# Side-chain changes in a minibinder against a DUF2922 protein

The target was a DUF2922 domain-containing protein from Eubacteriales.

Target sequence: MVEKSLVMGFENELGKKVNVSVKDVIDEVTSDKANEIMDLIVSKKVFKTDGGFLVKKVSCGIVTKETTEISIR

Starting binder sequence: SEEAAEEAAEAAKEGGVAVESPRPRRLFPVLLEEEPGPRMRYSAPKIRDLIRAIFPIMSPRRQRIAEELLRELEEAIAEAAQ

Computed backbone of the complex, before any changes:
């Protein structure tokens, strides 16, 4: 089983790094779409953390998790 | 804010809990690195806009969940406007 997550990294107003993840994304997430989502999160101040709103885009990546079941008795 | 509190209160009528985070977490397709808690507040219009932006990159399974969440958000937004 293969699961892909889009992990978007931001800094809040205190400079603390905060990740926002989208689980179970499609195989072909474009950089344009990811950037659009991150810009919206910053511009519309969607999330407010302990350290304030997310104000800066820092990183973006796809994390792939592969699970291979092993039979046991 | 008072709008987020009103939404939480309406959801809590069924469960007796006034917690803003559980409703979005129950139906929300996005997980924060830090769990949404009493110190995080959500705005229904902002979450609606975010879910709409994420929608094209969601799997079909997640899209069905997101549609249900969007209906709930639109109802909450409409009630707040009354």
């Amino acid at each position: 089983m293969v699961e892909k997550s889009l992990v978007m990294g931001f800094e809040n107003e205190l400079g603390k790094k905060v990740n926002v993840s989208v689980k179970d994304v499609i195989d072909e997430v474009t950089s344009d779409k990811a950037n659009e989502i991150m810009d919206l999160i910053v511009s519309k101040k969607v999330f407010k953390t302990d350290g304030g709103f997310l104000v800066k885009k820092v990183s973006c990546g796809i994390v792939t998790k592969e699970t291979t079941e092993i039979s046991i008795r | 804010s008072e709008e987020a509190a009103e939404e939480a209160a309406e959801a809590a009528k069924e469960g007796g809990v006034a917690v803003e985070s559980p409703r979005p977490r129950r139906l929300f397709p996005v997980l924060l690195e830090e769990e949404p808690g009493p110190r995080m507040r959500y705005s229904a219009p902002k979450i609606r806009d975010l879910i709409r932006a994420i929608f094209p990159i969601m799997s079909p399974r997640r899209q069905r969940i997101a549609e249900e969440l969007l209906r709930e958000l639109e109802e909450a937004i409409a009630e707040a406007a009354q």

Every structure and every shift in binding described here was a prediction, not a measurement.

Step 1. R61H changed a residue in the binder's fourth helix that grazed target D24. The modelled interface held level, and the starting sequence remained the working design. Histidine found no lasting partner, suggesting that the arginine's faint contact had contributed little.

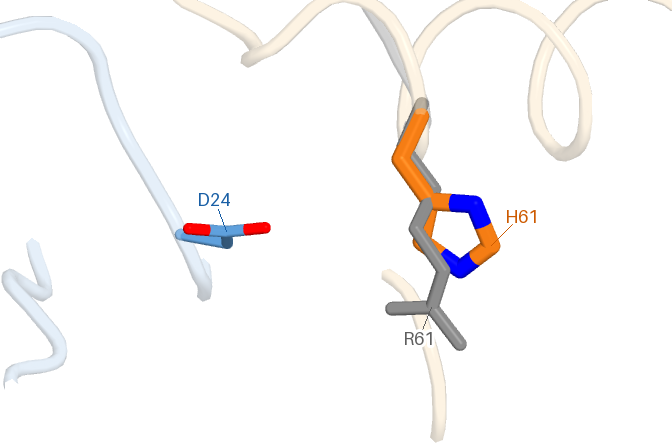
R61H beside target D24, with the old side chain in gray, the new one in orange and the target in blue. These views use one predicted model apiece and draw its polar contacts as dashes; the discussion ignores those that don't recur across predictions.

Step 2. In helix 3, D49S replaced an aspartate that brushed target L40 and K44. The variant matched the working design in silico and was not kept. Serine rested against target K44, so a negative charge seemed unnecessary there.

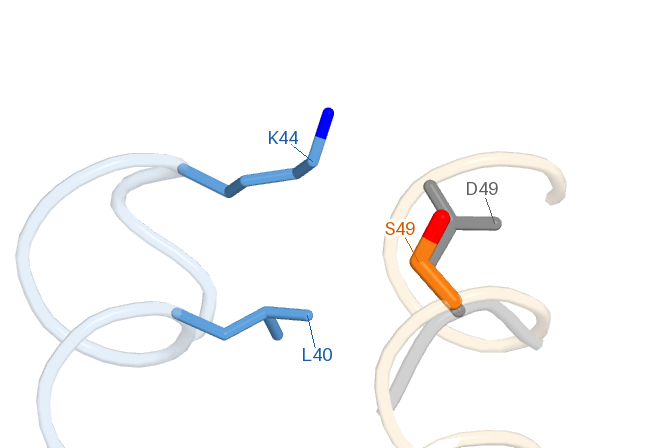
D49S with target L40 and K44.

Step 3. R39N shortened a loop residue at the fringe of target K48 and D50. The prediction scarcely moved, and arginine stayed. Asparagine still skimmed target K48, and the lost approach to D50 had probably been too slight to matter.

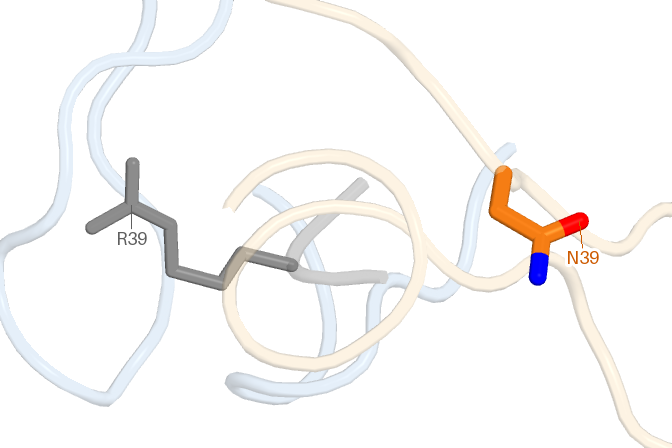
R39N, with the earlier binder superimposed on the new pose.

Step 4. L31P, L32S, L50F and I54E were made together. Binder L31 had lain lightly along target V20, S21 and K23, and binder L32 against F47. In helix 3, L50 had met target L40, I41, V46 and F47, and I54 had met target V22 and I37. The variant greatly underperformed in silico and could not be placed reliably on the target. Burying a charge, crowding a hydrophobic patch and losing a backbone NH to proline were all plausible causes, but none was isolated.

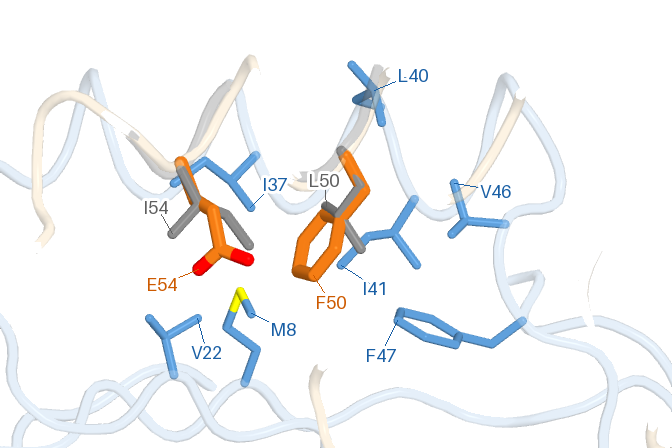
L50F and I54E among target V22, I37, L40, I41, V46 and F47.

Step 5. I57L, M58Y, S59Y and R62N altered the junction of helices 3 and 4. Binder I57 had nestled among target V25, V29, K33 and I37, with a backbone hydrogen bond to I26, while binder M58 grazed target D24 and I26. Target D24 had also formed hydrogen bonds with binder S59 and a salt bridge with binder R62. The modelled interface deteriorated sharply, leaving no dependable binding geometry. The bulky tyrosines may not have fitted this close approach, although any of the changes could have contributed.

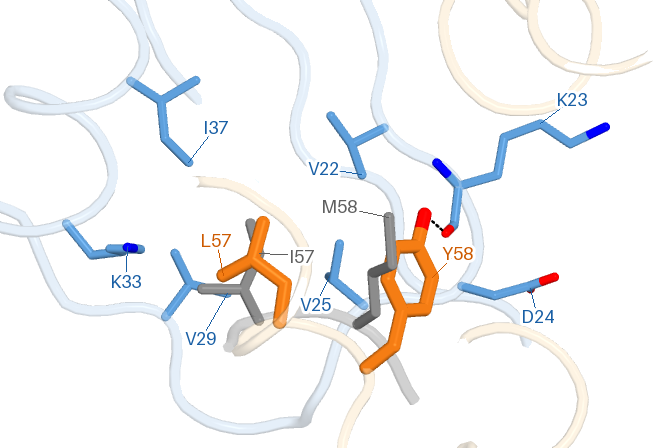
I57L and M58Y near target D24, V25, V29, K33 and I37.

Step 6. This step combined E34D, L50M, A53D and R61K. Binder E34 had lacked a stable partner, whereas L50 sat on the hydrophobic patch around target F47. Binder A53 had brushed target K33, I37 and L40, and R61 had brushed target D24. The combination underperformed in silico and was dropped. Methionine lost contact with target L40, and binder M40 left target T49. The new D53 formed a salt bridge with target K33 but lay near target E36, so charge repulsion and poorer packing may both have counted.

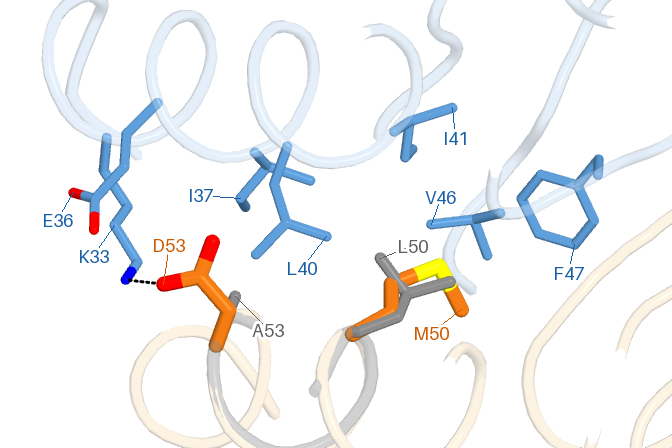
L50M and A53D with target K33, E36, L40, I41 and F47.

Step 7. V30Q replaced a helix 2 valine in glancing contact with target S21. The modelled interface improved, and this variant became the working design. Glutamine itself only grazed target K23, but binder F28 and E34 now leaned on target F47, and binder P36 on target V18. The benefit was therefore probably indirect, arising from how the surrounding segment settled.

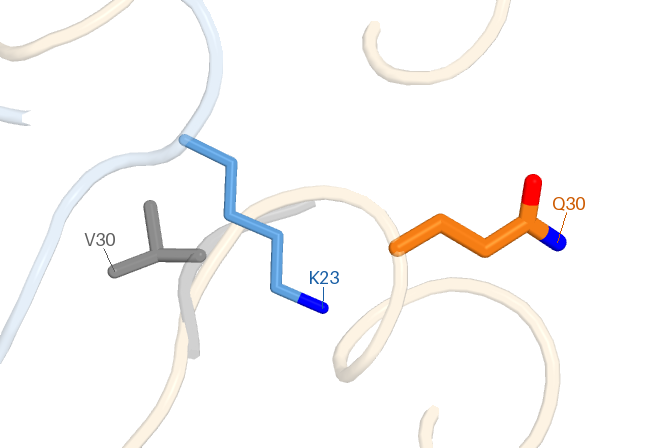
V30Q near target K23, with the earlier binder superimposed on the new pose.

Step 8. E33L and I57W came next. Binder E33, in the strand, had paired through its backbone with target S21, while I57 contacted target V25, V29 and I37 and bonded to the I26 backbone. The pair underperformed the working design in silico. Leucine reached target V22 and F47, and tryptophan kept the backbone bond but lay against target I26, E28, V29 and K33. Binder P29 and L31 lost their backbone bonds to target K23, although binder Q30 gained one. A disturbed strand edge or an oversized ring could have explained the decline.

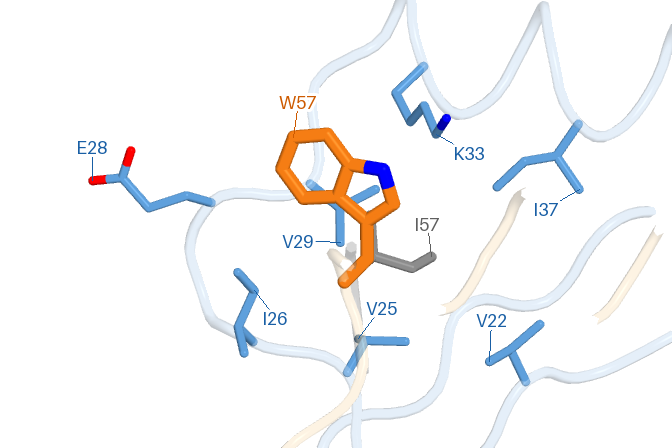
I57W among target V25, I26, E28, V29, K33 and I37.

Step 9. R39M and R41M in the loop accompanied A53I and I54T in helix 3. Binder R39 had skimmed target K48 and D50, and the backbones of R41 and A53 had bonded to target K48 and K33, respectively. Binder I54 had rested on target V22 and I37. A large deterioration of the modelled interface followed. Neither methionine held a contact, isoleucine met target I37, L40 and K44, and threonine retained only target V22. The binder shifted, losing backbone bonds to target N19 and K23, perhaps because bulk had been redistributed along the helix, though the loop changes could not be excluded.

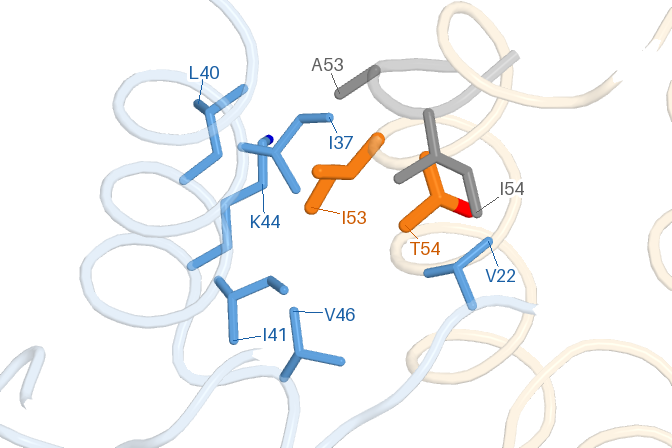
A53I and I54T facing target V22, I37, L40 and K44.

Step 10. E34Q and R61K changed residues that, in the working design, lay against target F47 and formed a salt bridge with target D24, respectively. Performance in silico was about the same, and neither was kept. Glutamine only brushed target N19 and F47, and lysine had no lasting partner, so the original contacts appeared dispensable.

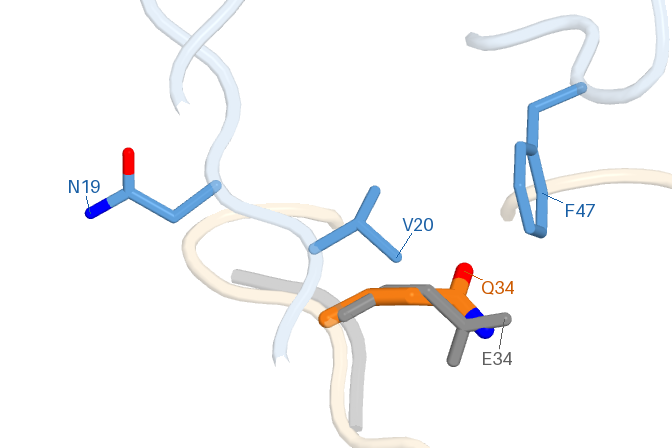
E34Q beside target N19, V20 and F47.

Step 11. L32I, M40V, K46L and A53Q were combined. Binder L32 had touched target V22, and M40 had touched target F47, K48 and T49. Binder K46 had engaged target V46 and the K45 backbone, while the A53 backbone bonded to target K33. The modelled interface was no better or worse, so the working design stood. Isoleucine made only faint contacts, valine kept target F47, and leucine met target K44. Glutamine added a hydrogen bond to target E36 and contact with I37 and L40, possibly offsetting the losses.

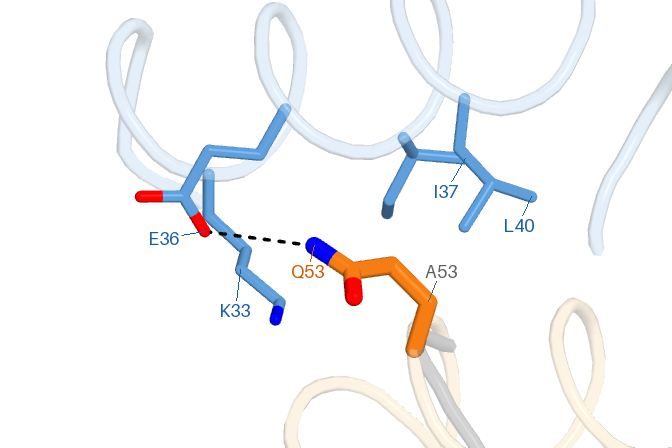
A53Q with target K33, E36, I37 and L40.

Step 12. F28L, E35R, L50A and I57T spanned the binding face. Binder F28 and L50 had both contacted target F47, with L50 also covering target L40, I41 and V46. The E35 backbone had paired with target N19, and I57 had sat among target V25, V29 and I37. This variant underperformed by a wide margin in silico, and no trustworthy pose emerged. Removing so much hydrophobic surface was a likely cause, though each change's share remained unknown.

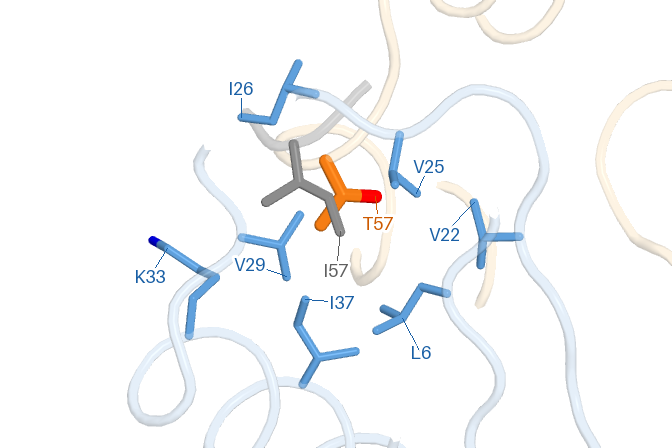
I57T among target V25, I26, V29, K33 and I37.

Step 13. Of the changes E14Y, Y42V, K46D and R62N, the first two involved residues without stable target partners. Binder K46 had engaged target K45 and V46, and R62 had paired with target D24. The modelled interface deteriorated, and the set was discarded. Tyrosine stayed free, valine met target V46, aspartate formed a salt bridge with target K44, and asparagine bonded to the target K23 backbone. However, the binder shifted, drawing F28 off target F47 and breaking the bonds from P29 and L31 to target K23. The new contacts apparently failed to compensate.

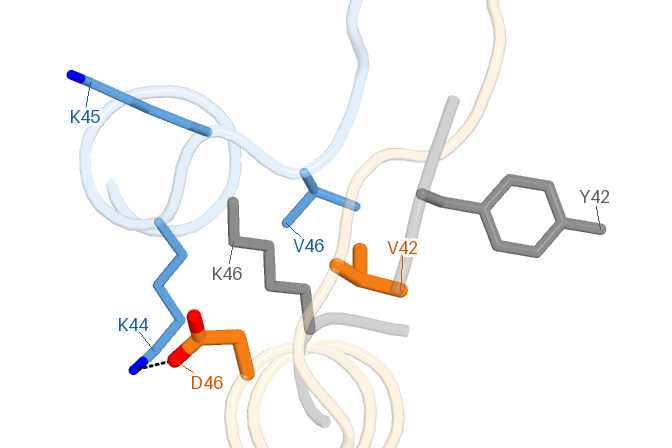
K46D and Y42V near target K44, K45 and V46.

Step 14. L32I changed the strand residue resting on target V22, and P38V replaced a loop proline that had no persistent contact. The variant far outperformed the working design in silico and took its place. Isoleucine kept target V22, while valine reached target V18 and T49. Binder E35 gained a hydrogen bond to target N19, M40 met target V20, and R41 formed a salt bridge with target D50, although binder E34 and P36 lost packing contacts. Valine's added nonpolar contact and freer backbone offered a likely explanation, but it was not tested alone.

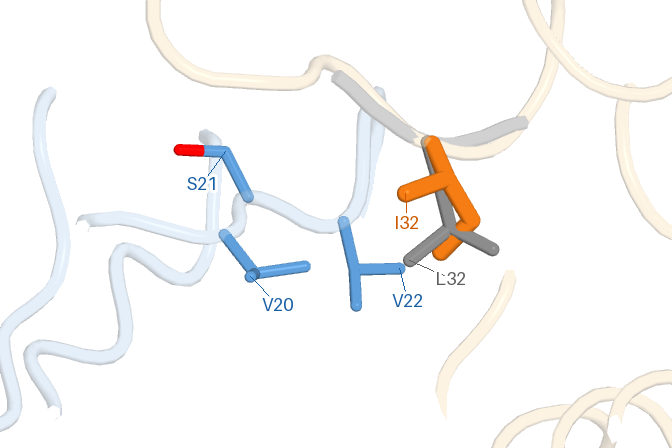
L32I beside target V20, S21 and V22.

Step 15. P29R, E34P, M40P and M58L followed. The binder's P29 backbone had bonded to target K23, and M40 had lain on target V20 and F47. Binder E34 had merely grazed target N19, as M58 had target D24 and I26. The modelled interface improved, and all four changes were carried forward. Arginine preserved the backbone bond, and leucine lay loosely along target V22 to I26. Both prolines contacted target F47, now joined by binder I32 and V38. This nonpolar enclosure of the ring may have outweighed the departure of binder Y42 from it and the loss of R41's bonds to target K48 and D50.

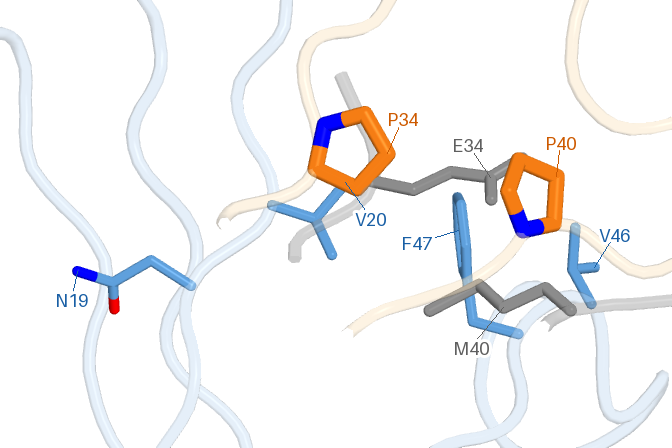
M40P and E34P near target N19, V20, V46 and F47, with the earlier binder superimposed on the new pose.

Step 16. E35D, P36A and G37S were combined with R62N. Binder E35 had touched target V18 and bonded to N19, P36 had been free, and G37 had skimmed target K48 to D50. Binder R62 had formed its salt bridge with target D24. The variant drew level in silico and was not adopted. Aspartate kept the backbone pairing with target N19, alanine and serine made little or no contact, and asparagine bonded to the target K23 backbone. The R62 salt bridge thus appeared replaceable in this setting.

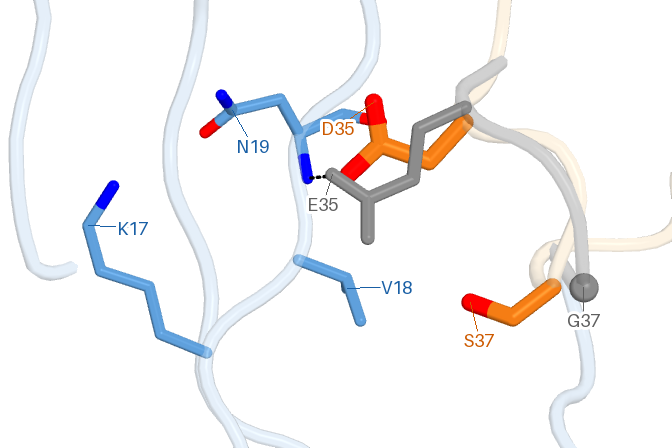
E35D and G37S with target K17, V18 and N19.

Step 17. P56Y replaced a helix 3 proline at the margin of target I26 and K33. The modelled interface neither improved nor deteriorated, so proline stayed. Tyrosine only grazed target I26, and binder I57 lost contact with target I37. The larger ring seemingly found nothing to fill.

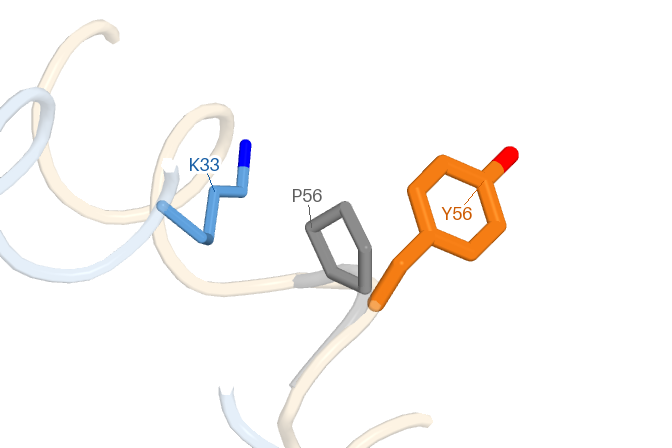
P56Y near target K33.

Step 18. I47M altered a helix 3 residue that lightly touched target V46. It made no appreciable difference in silico and was set aside. Methionine had no enduring contact, consistent with a peripheral position.

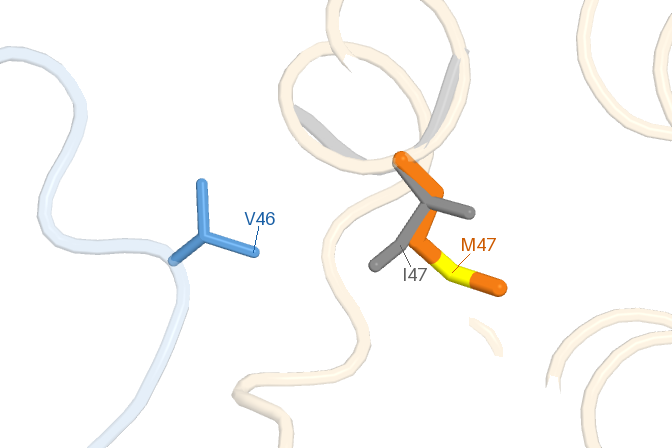
I47M near target V46.

Step 19. A4E and E67R changed residues in helices 1 and 4, neither of which engaged the target. The modelled interface was essentially unchanged, as was expected of new charges that also found no partners, and the working design was retained.

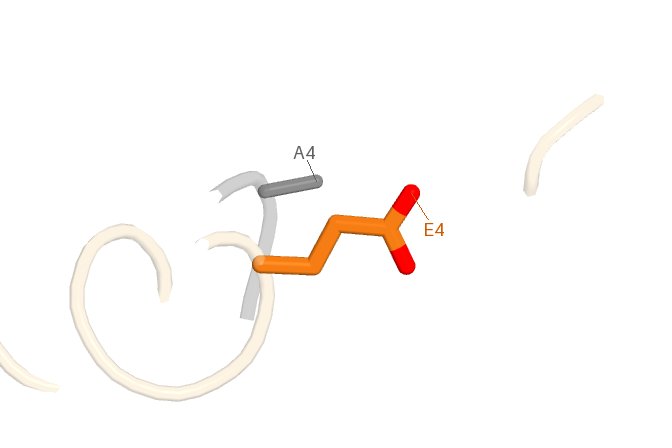
A4E in the binder's first helix.

The best design was the one from step 15, carrying P29R, V30Q, L32I, E34P, P38V, M40P and M58L. It far outperformed the starting design in silico, and its interface was predicted with confidence.

Final binder sequence: SEEAAEEAAEAAKEGGVAVESPRPRRLFRQLIEPEPGVRPRYSAPKIRDLIRAIFPILSPRRQRIAEELLRELEEAIAEAAQ

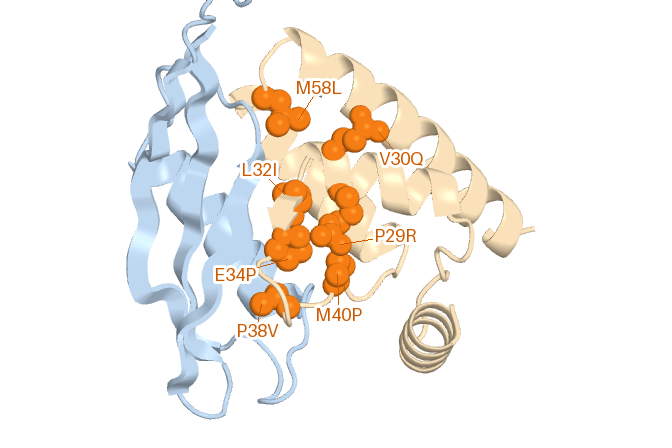
The final complex, with the target in pale blue, the binder in pale orange and side chains that differ from the start as orange spheres.

Overall, the predictions favored a binder that surrounded target F47 with nonpolar side chains: an aromatic F28 and the compact I32, P34, V38 and P40. Alongside these, the backbones of binder L31, E33 and E35 paired with target K23, S21 and N19. In helix 3, the predictions favored branched aliphatic residues, with L50 against target L40, I41 and F47, I54 against target V22 and I37, and I57 against target V25, V29 and I37. Binder S59, R61 and R62 supplied polar partners for target D24, although either arginine could be replaced without a clear predicted cost.

The predictions disfavored combinations that resized binder L50, I54 or I57 or made them polar, placed an acid beside target E36, or pulled the binder's backbone away from target N19 and K23. These cautions came from grouped changes and so applied more firmly to regions than to single substitutions. The changes tried at binder positions 4, 47, 49, 56 and 67 offered little predicted gain or loss.